Fitting a minibinder to the helices of a DUF86 protein

A helical surface that mixes oily and charged side chains poses an awkward chemical problem. A binder gains by covering the oily ones, but any charge it covers along the way loses water and needs a partner in return. The DUF86 domain-containing protein from Archaeoglobales presented such a surface, with methionines and leucines lying among lysines, arginines and acids.

The target sequence: MRESIKLYQHSERLKSEIMIGVRLVKALESLRDEEFDGGSKIVSEFFSALNVEVGIAYNSTKDERFREVYEIFSDVDPVEIDSTMEKLRRAMIIIANCALDAYEDLQRAGLFK

The starting binder, a 77-residue miniprotein: MDEEDEKLIEKALEIIAKLQKAHPKDQREYLDEIIRLIAKLSPDGATDFFFELQVAHPGLPHQVYREILRAVQEREQ

This is the structural model for those sequences.
Amino acid sequence: MRESIKLYQHSERLKSEIMIGVRLVKALESLRDEEFDGGSKIVSEFFSALNVEVGIAYNSTKDERFREVYEIFSDVDPVEIDSTMEKLRRAMIIIANCALDAYEDLQRAGLFK
Amino acid sequence: MDEEDEKLIEKALEIIAKLQKAHPKDQREYLDEIIRLIAKLSPDGATDFFFELQVAHPGLPHQVYREILRAVQEREQ
């Protein structure tokens, strides 16, 4: 019960944060020259902060899927737009599975209808 | 992502809208059609569909999300 609540809370938060990442990378893609370079540094800080949250989720739940996401985001270079989008897509699939597993556990425990 | 994927995604999103309005007993038929469309998508197209679904239709039943996610993951295989 308590572990499923933690898994659900971390997974739902990370889903939202990944969607923010997608919006930031798309915004970065529209920039050029010096604006792109500056934007990429800001987006890089976002991914650093996101991966801190992934690490917290792993330490809180001990779910190895968060370790997998941590590794995916550990080598993000936002300048590589297509590669970064691929990493966001892969991470979203992993996190969505975590969220659905947690939801189903909580549903079986009677917390959701 | 190619033109075929874009057409398939557009069609799948239209069927999602129908699924949301359908009586629960009719939802199975719509879901099966969505899964058939996902099977025709490239792996990248299937993942893009899943992203779009999360944005456009956040209120779908979780069982529907589970089956769609499973179908999307099968494209990676």

Nothing here was measured in a lab; all structures and binding effects were computational predictions. A script chose substitutions in the binder, and each mutant was compared with the baseline, the best design up to that point. At the start, the binder's third helix lay against the target's M19, V22, R89 and M92, while its fourth ran along the target from I93 to E104.

The first mutant, R66L/L69N, changed the fourth helix. R66 had formed salt bridges with the target's D101 and E104, hydrogen-bonded to N97 and leaned on L100, while L69 had rested against I93, A96, N97 and L100. Predicted affinity decreased relative to the baseline. The pose shifted, with L66 touching L100 and E104, and N69 bonding to N97 but leaving I93 and A96. Removing a charge beside acids and adding an amide beside hydrophobic residues probably both carried a cost.

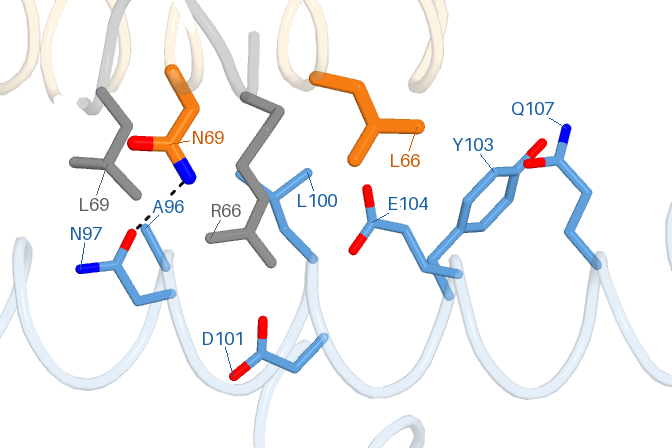
R66L/L69N near the target's N97, L100, D101 and E104, with old side chains in gray, new ones in orange and target residues in blue. Each close-up shows one of several predicted models, with close polar atoms joined by dashes; some don't hold up in repeat predictions, and the text doesn't count them.

Q54R/Y65F/R66F replaced the same arginine, along with Q54, which had grazed the target's K15 and M92, and Y65, which had grazed L100. It seemed from the prediction that this mutant bound far less strongly than the baseline. No reliable pose emerged, so there were no new contacts to read, though phenylalanine could not have supplied the arginine's salt bridges.

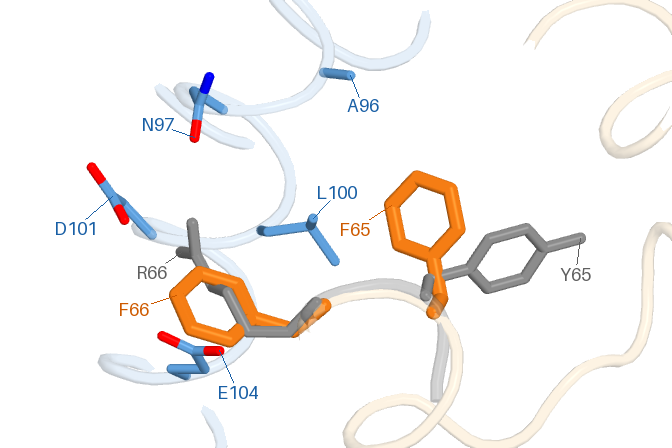
R66F and Y65F laid onto the earlier design's pose, near the target's N97, L100, D101 and E104.

Q63K/R66K/L69F kept a positive charge at 66, enlarged the leucine lying over the target's I93 and A96, and replaced a glutamine that had only brushed Q107. As far as predicted binding went, the combination was detrimental. K66 paired with the target's E104 but not D101 or N97. F69 kept the leucine's neighbors, while the binder's Q73 lost I93 and N97. Lysine may have been unable to match the reach of arginine's broad, branched tip, or the ring may have crowded the helix.

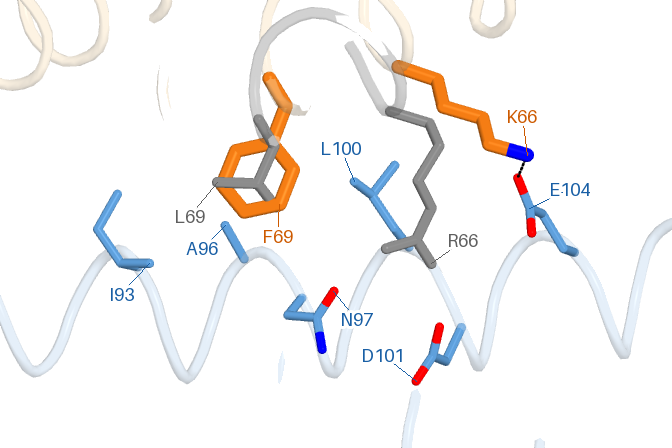
L69F and R66K beside the target's I93, A96, N97, L100, D101 and E104.

V55L/R70N lengthened a third-helix valine that had scarcely reached the target's M19 and replaced an arginine with no lasting target contact. With these substitutions, predicted binding improved, and the mutant became the baseline. L55 settled against M19, while N70 stayed clear of the target. The extra carbon plausibly closed a hydrophobic gap, although the two changes were not tested apart.

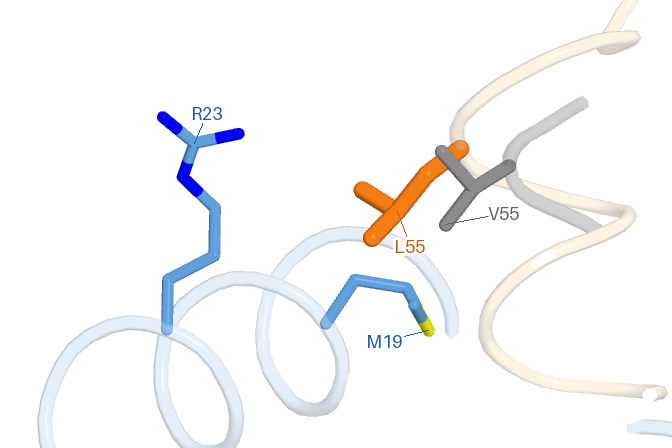
V55L beside the target's M19 and R23.

D44Y/F51W/Q54V came next. D44 had paired with the target's R89 while lying near the like-charged E86, F51 had sat among M19, V22, L88, R89 and M92, and Q54 had skimmed K15, M19 and M92. Computed affinity fell below the baseline's. Y44 touched R89 without a salt bridge, W51 reached the target's M85 but left M19, and V54 hardly met the target. The binder's F50 also lost the target's M92, perhaps displaced by the bulky tryptophan.

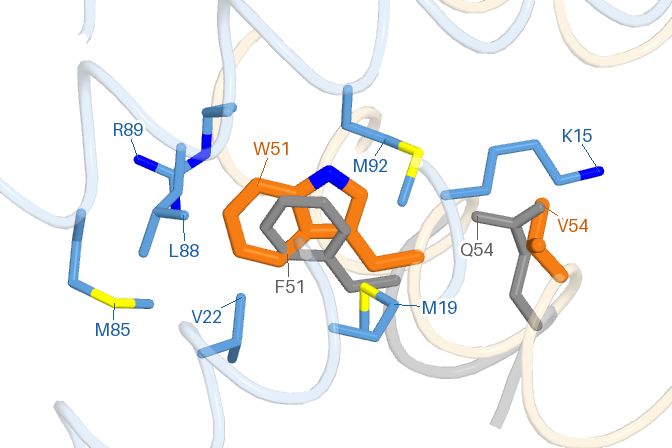
F51W and Q54V among the target's K15, M19, V22, M85, R89 and M92.

H62F/Y65L/L69F made the fourth helix more hydrophobic. H62 had lain against the target's L100 and Y103, Y65 at the edge of L100, and L69 across I93 to L100. The mutant appeared, in the model, to bind less strongly than the baseline. All three new side chains touched L100, but the binder's R66 and Q73 lost their hydrogen bonds to the target's N97. Added hydrophobic contact apparently did not pay for disturbing those bonds.

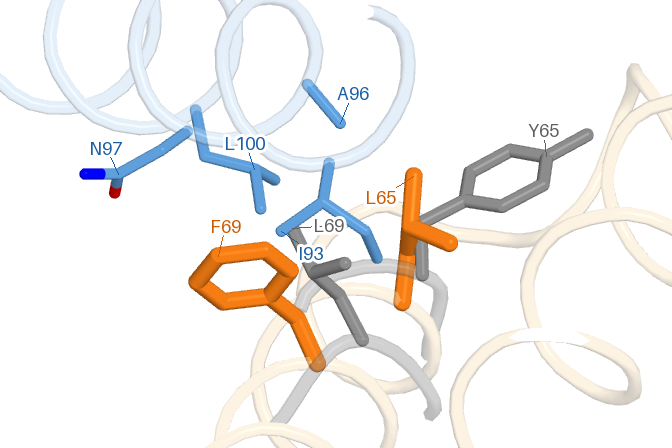
L69F and Y65L near the target's I93, A96, N97 and L100.

I34V/H62K/R75Q replaced that histidine beside the target's L100 and Y103, plus two residues with no regular part in the interface. For predicted binding, this set was beneficial, and it was carried forward. K62 kept both contacts and added a salt bridge to the target's E12, despite the nearby positive K15. Lysine likely suited the spot because its carbon chain could lie on hydrophobic residues while its tip reached an acid, though the other substitutions may have contributed.

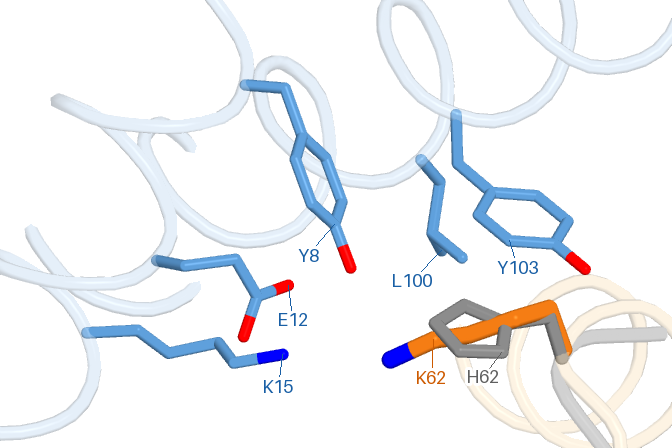
H62K among the target's Y8, E12, K15, L100 and Y103.

D48S/L55F/R66S altered both contacting helices. D48 had formed a salt bridge with the target's R89, L55 had covered M19, and R66 had held N97, D101 and E104. With these changes, predicted binding weakened sharply. The model could not place the binder with any certainty. Losing charge pairs on both helices was a plausible cause, but the larger residue at 55 could not be excluded.

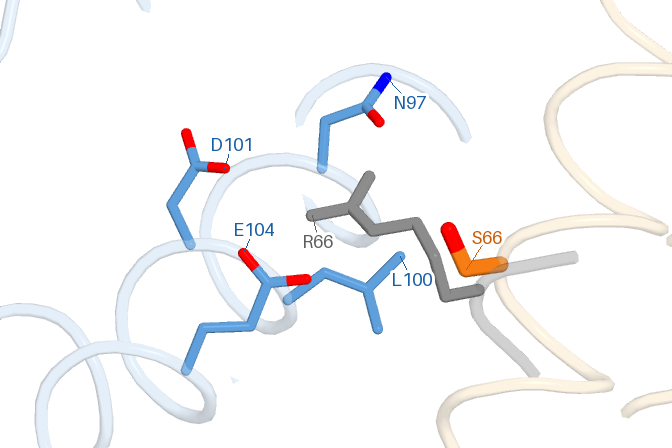
R66S near the target's N97, L100, D101 and E104.

L55I/L69G changed the leucine on the target's M19 and the leucine on A96, N97 and L100. Modelled affinity dropped far below that of the baseline. I55 retained M19 and added V22, but G69 made no lasting contact, and the binder's D44 lost the target's R89. Glycine was the likelier culprit, since it removed a central side chain and tends to destabilize helices.

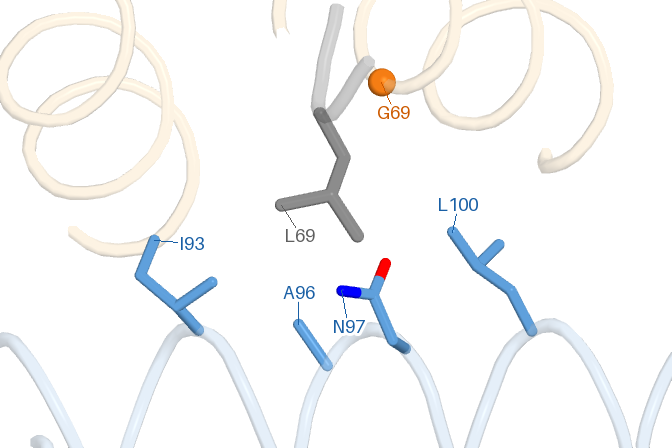
L69G facing the target's I93, A96, N97 and L100.

In Q54V/K62M, the outgoing glutamine had by now been resting on the target's M92, and the lysine had bridged to E12 while touching L100 and Y103. The prediction suggested that this mutant bound much less strongly than the baseline. V54 touched M19 and M92, and M62 kept L100 and Y103 but lost the salt bridge. That pointed to a role for the charge at 62, although valine, a poor helix former, may have shared the blame.

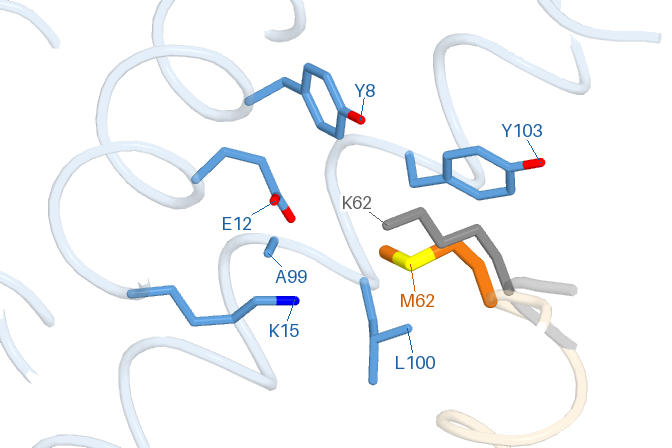
K62M among the target's Y8, E12, K15, L100 and Y103.

T47A/Q54L/Y65Q replaced a threonine against the target's R89, the glutamine on M92 and the tyrosine that just reached L100. In terms of predicted binding, the trio was beneficial and became the new baseline. A47 and L54 kept their predecessors' partners, Q65 made fuller contact with L100, and the binder's L55 gained the target's V22. Leucine is a natural neighbor for methionine, and alanine and leucine both favor helices, but no single substitution could be credited.

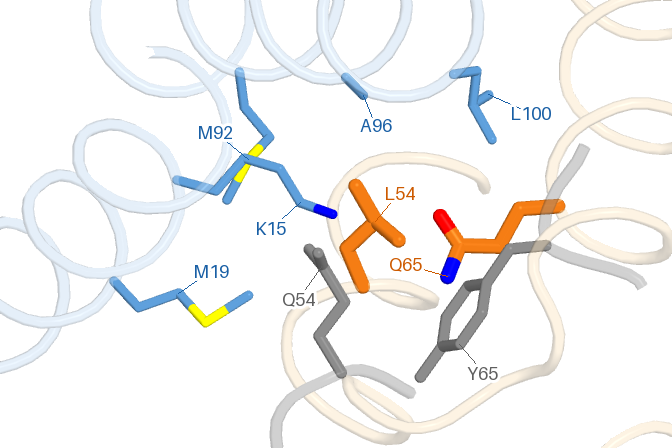
Q54L and Y65Q near the target's K15, M19, M92, A96 and L100.

F51L stood alone, replacing a ring that had been lodged among the target's V22, M85, L88, R89 and M92. With this substitution, computed binding improved, and leucine was kept. L51 gave up M85 and L88, yet elsewhere the binder's F50 regained M92, its L69 regained I93, and its E52 formed a salt bridge with the target's K26. The smaller side chain probably let the helices seat better as a whole.

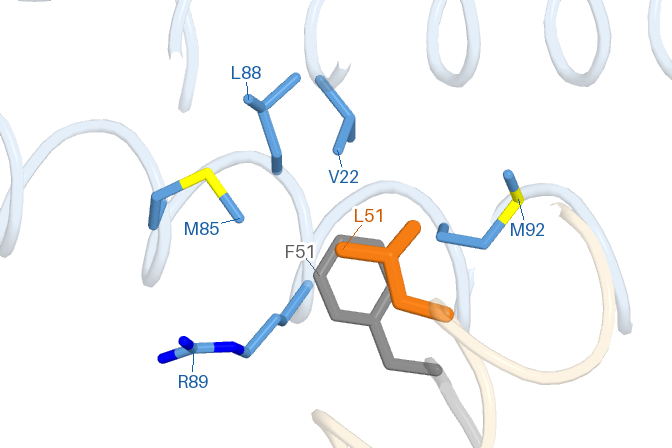
F51L among the target's V22, M85, L88, R89 and M92.

L51K then put a charge where leucine had touched the target's V22, R89 and M92. Affinity was predicted to decrease against the baseline. K51 kept V22 and R89 and reached M85, but left M92 and lay close to the target's K26. A positive group in a hydrophobic patch flanked by other positive charges was likely a poor fit.

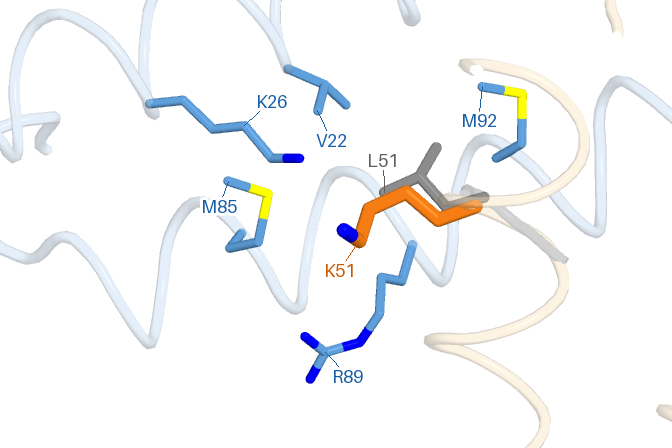
L51K among the target's V22, K26, M85, R89 and M92.

Q27H changed a second-helix residue that had made no consistent contact with the target. It seemed, by prediction, to bind about as strongly as the baseline, which stayed in place. The histidine also remained outside the interface, presumably leaving it little to affect.

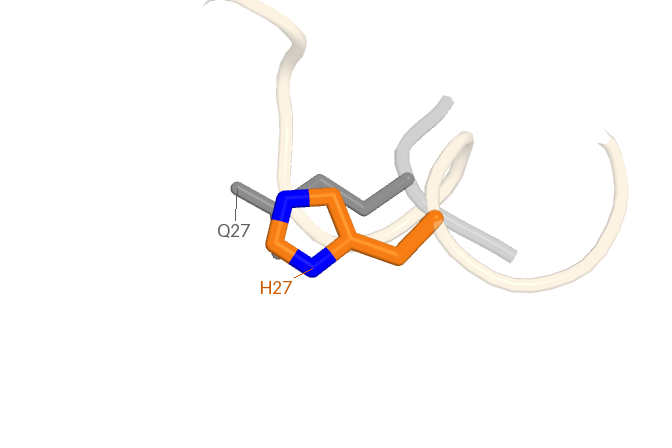
Q27H, with no target residue close enough to be drawn.

A47L/R66A/E76Y replaced the alanine beside the target's R89, the arginine linking N97, D101 and E104, and a glutamate that had brushed I93. As far as modelled binding went, this was strongly detrimental. L47 added I93 and Y76 skimmed E86 and R90, but A66 retained only L100. The missing salt bridges and hydrogen bond were the most likely explanation, in line with the other mutants that replaced R66.

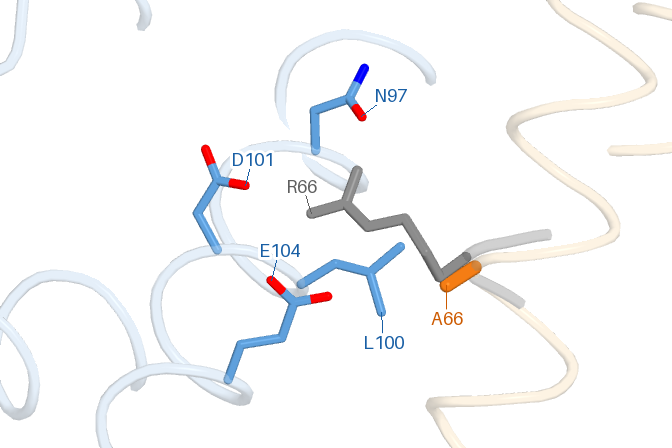
R66A near the target's N97, L100, D101 and E104.

E3P/L51F/Q63G restored phenylalanine in place of the leucine on the target's V22, R89 and M92, and changed two residues that had no stable hold on the target. With these, predicted binding weakened. F51 recovered M85 and L88, but the binder's F50, E52 and L69 lost M92, K26 and I93 respectively. This largely reversed the effect of F51L, though proline and glycine might also have unsettled their helices.

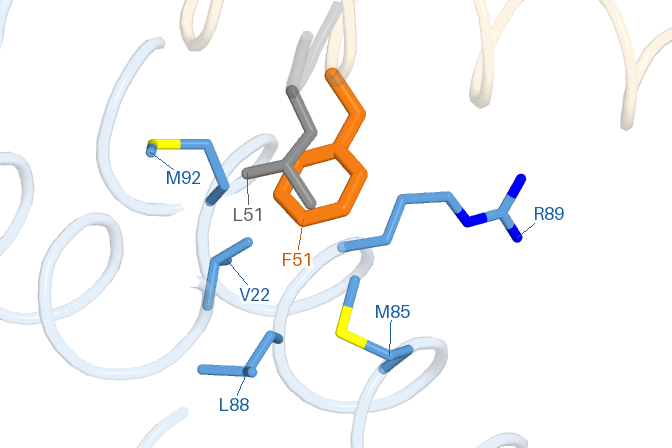
L51F among the target's V22, M85, L88, R89 and M92.

L51F/E74A paired the same swap beside the target's V22, R89 and M92 with the removal of a noncontacting glutamate. Predicted affinity again decreased from the baseline. The same contacts to the target's M92, K26 and I93 disappeared, now without any added proline or glycine, which strengthened the case that the ring itself was responsible.

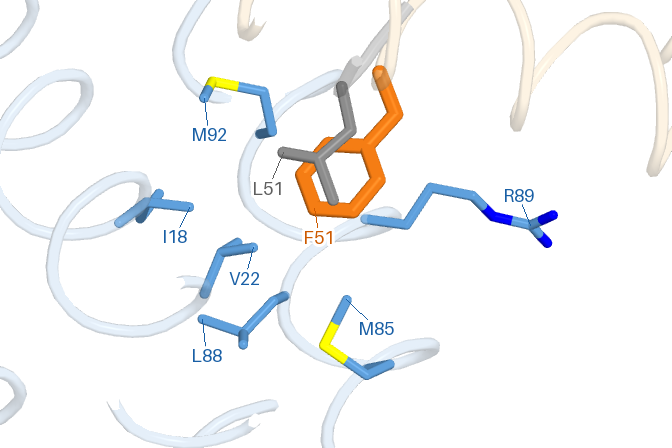
L51F near the target's I18, V22, M85, L88, R89 and M92.

L19I/L51F/H57F combined that swap with changes to the binder's L19, in the first helix, and H57, in a loop, neither of which had held the target. The model suggested far weaker binding than the baseline's. F51 touched only the target's M85, F57 landed on A96, and the binder's D48 lost its salt bridge to R89. The newly hydrophobic loop may have encouraged a different, poorer seating.

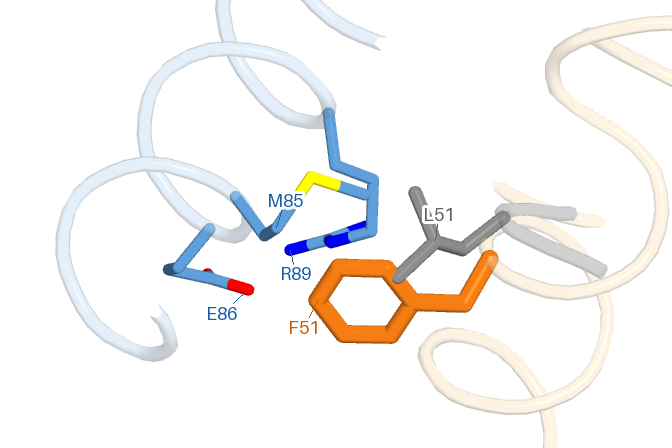
L51F near the target's M85, E86 and R89, with the old binder laid onto the new pose.

The best design overall was therefore the F51L mutant, carrying I34V/T47A/F51L/Q54L/V55L/H62K/Y65Q/R70N/R75Q relative to the start. It was predicted to bind far better than the starting binder, with a confidently modelled interface.

Its sequence: MDEEDEKLIEKALEIIAKLQKAHPKDQREYLDEVIRLIAKLSPDGAADFFLELLLAHPGLPKQVQREILNAVQEQEQ

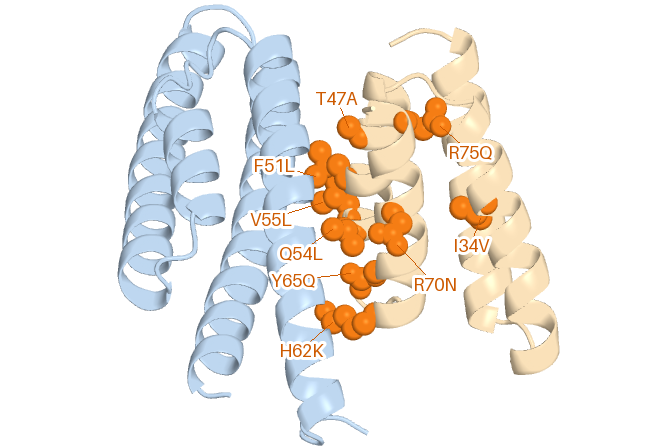
The final complex, with the target in pale blue, the binder in pale orange and the side chains that differ from the start as orange spheres.

For this target, the predictions favored a hydrophobic center of moderately sized side chains. Binder leucines at 51, 54 and 55 covered the target's M19, V22 and M92, F50 lay over M92 and A96, and L69 spanned I93 to L100, with A47 beside R89 and Q65 beside L100. Around that center they favored matched polar partners: the binder's D48 for the target's R89, E52 for K26, K62 for E12, Q73 for N97, and R66 for N97, D101 and E104.

The predictions disfavored aromatic rings or a positive charge at binder position 51, the position tested most cleanly. Mutants that replaced R66 or L69, or removed the charge at 48 or 62, also all fared worse, though always alongside other substitutions. Overall, the models favored side chains that fit without crowding their neighbors, and argued against trading salt bridges or hydrogen bonds for extra hydrophobic bulk.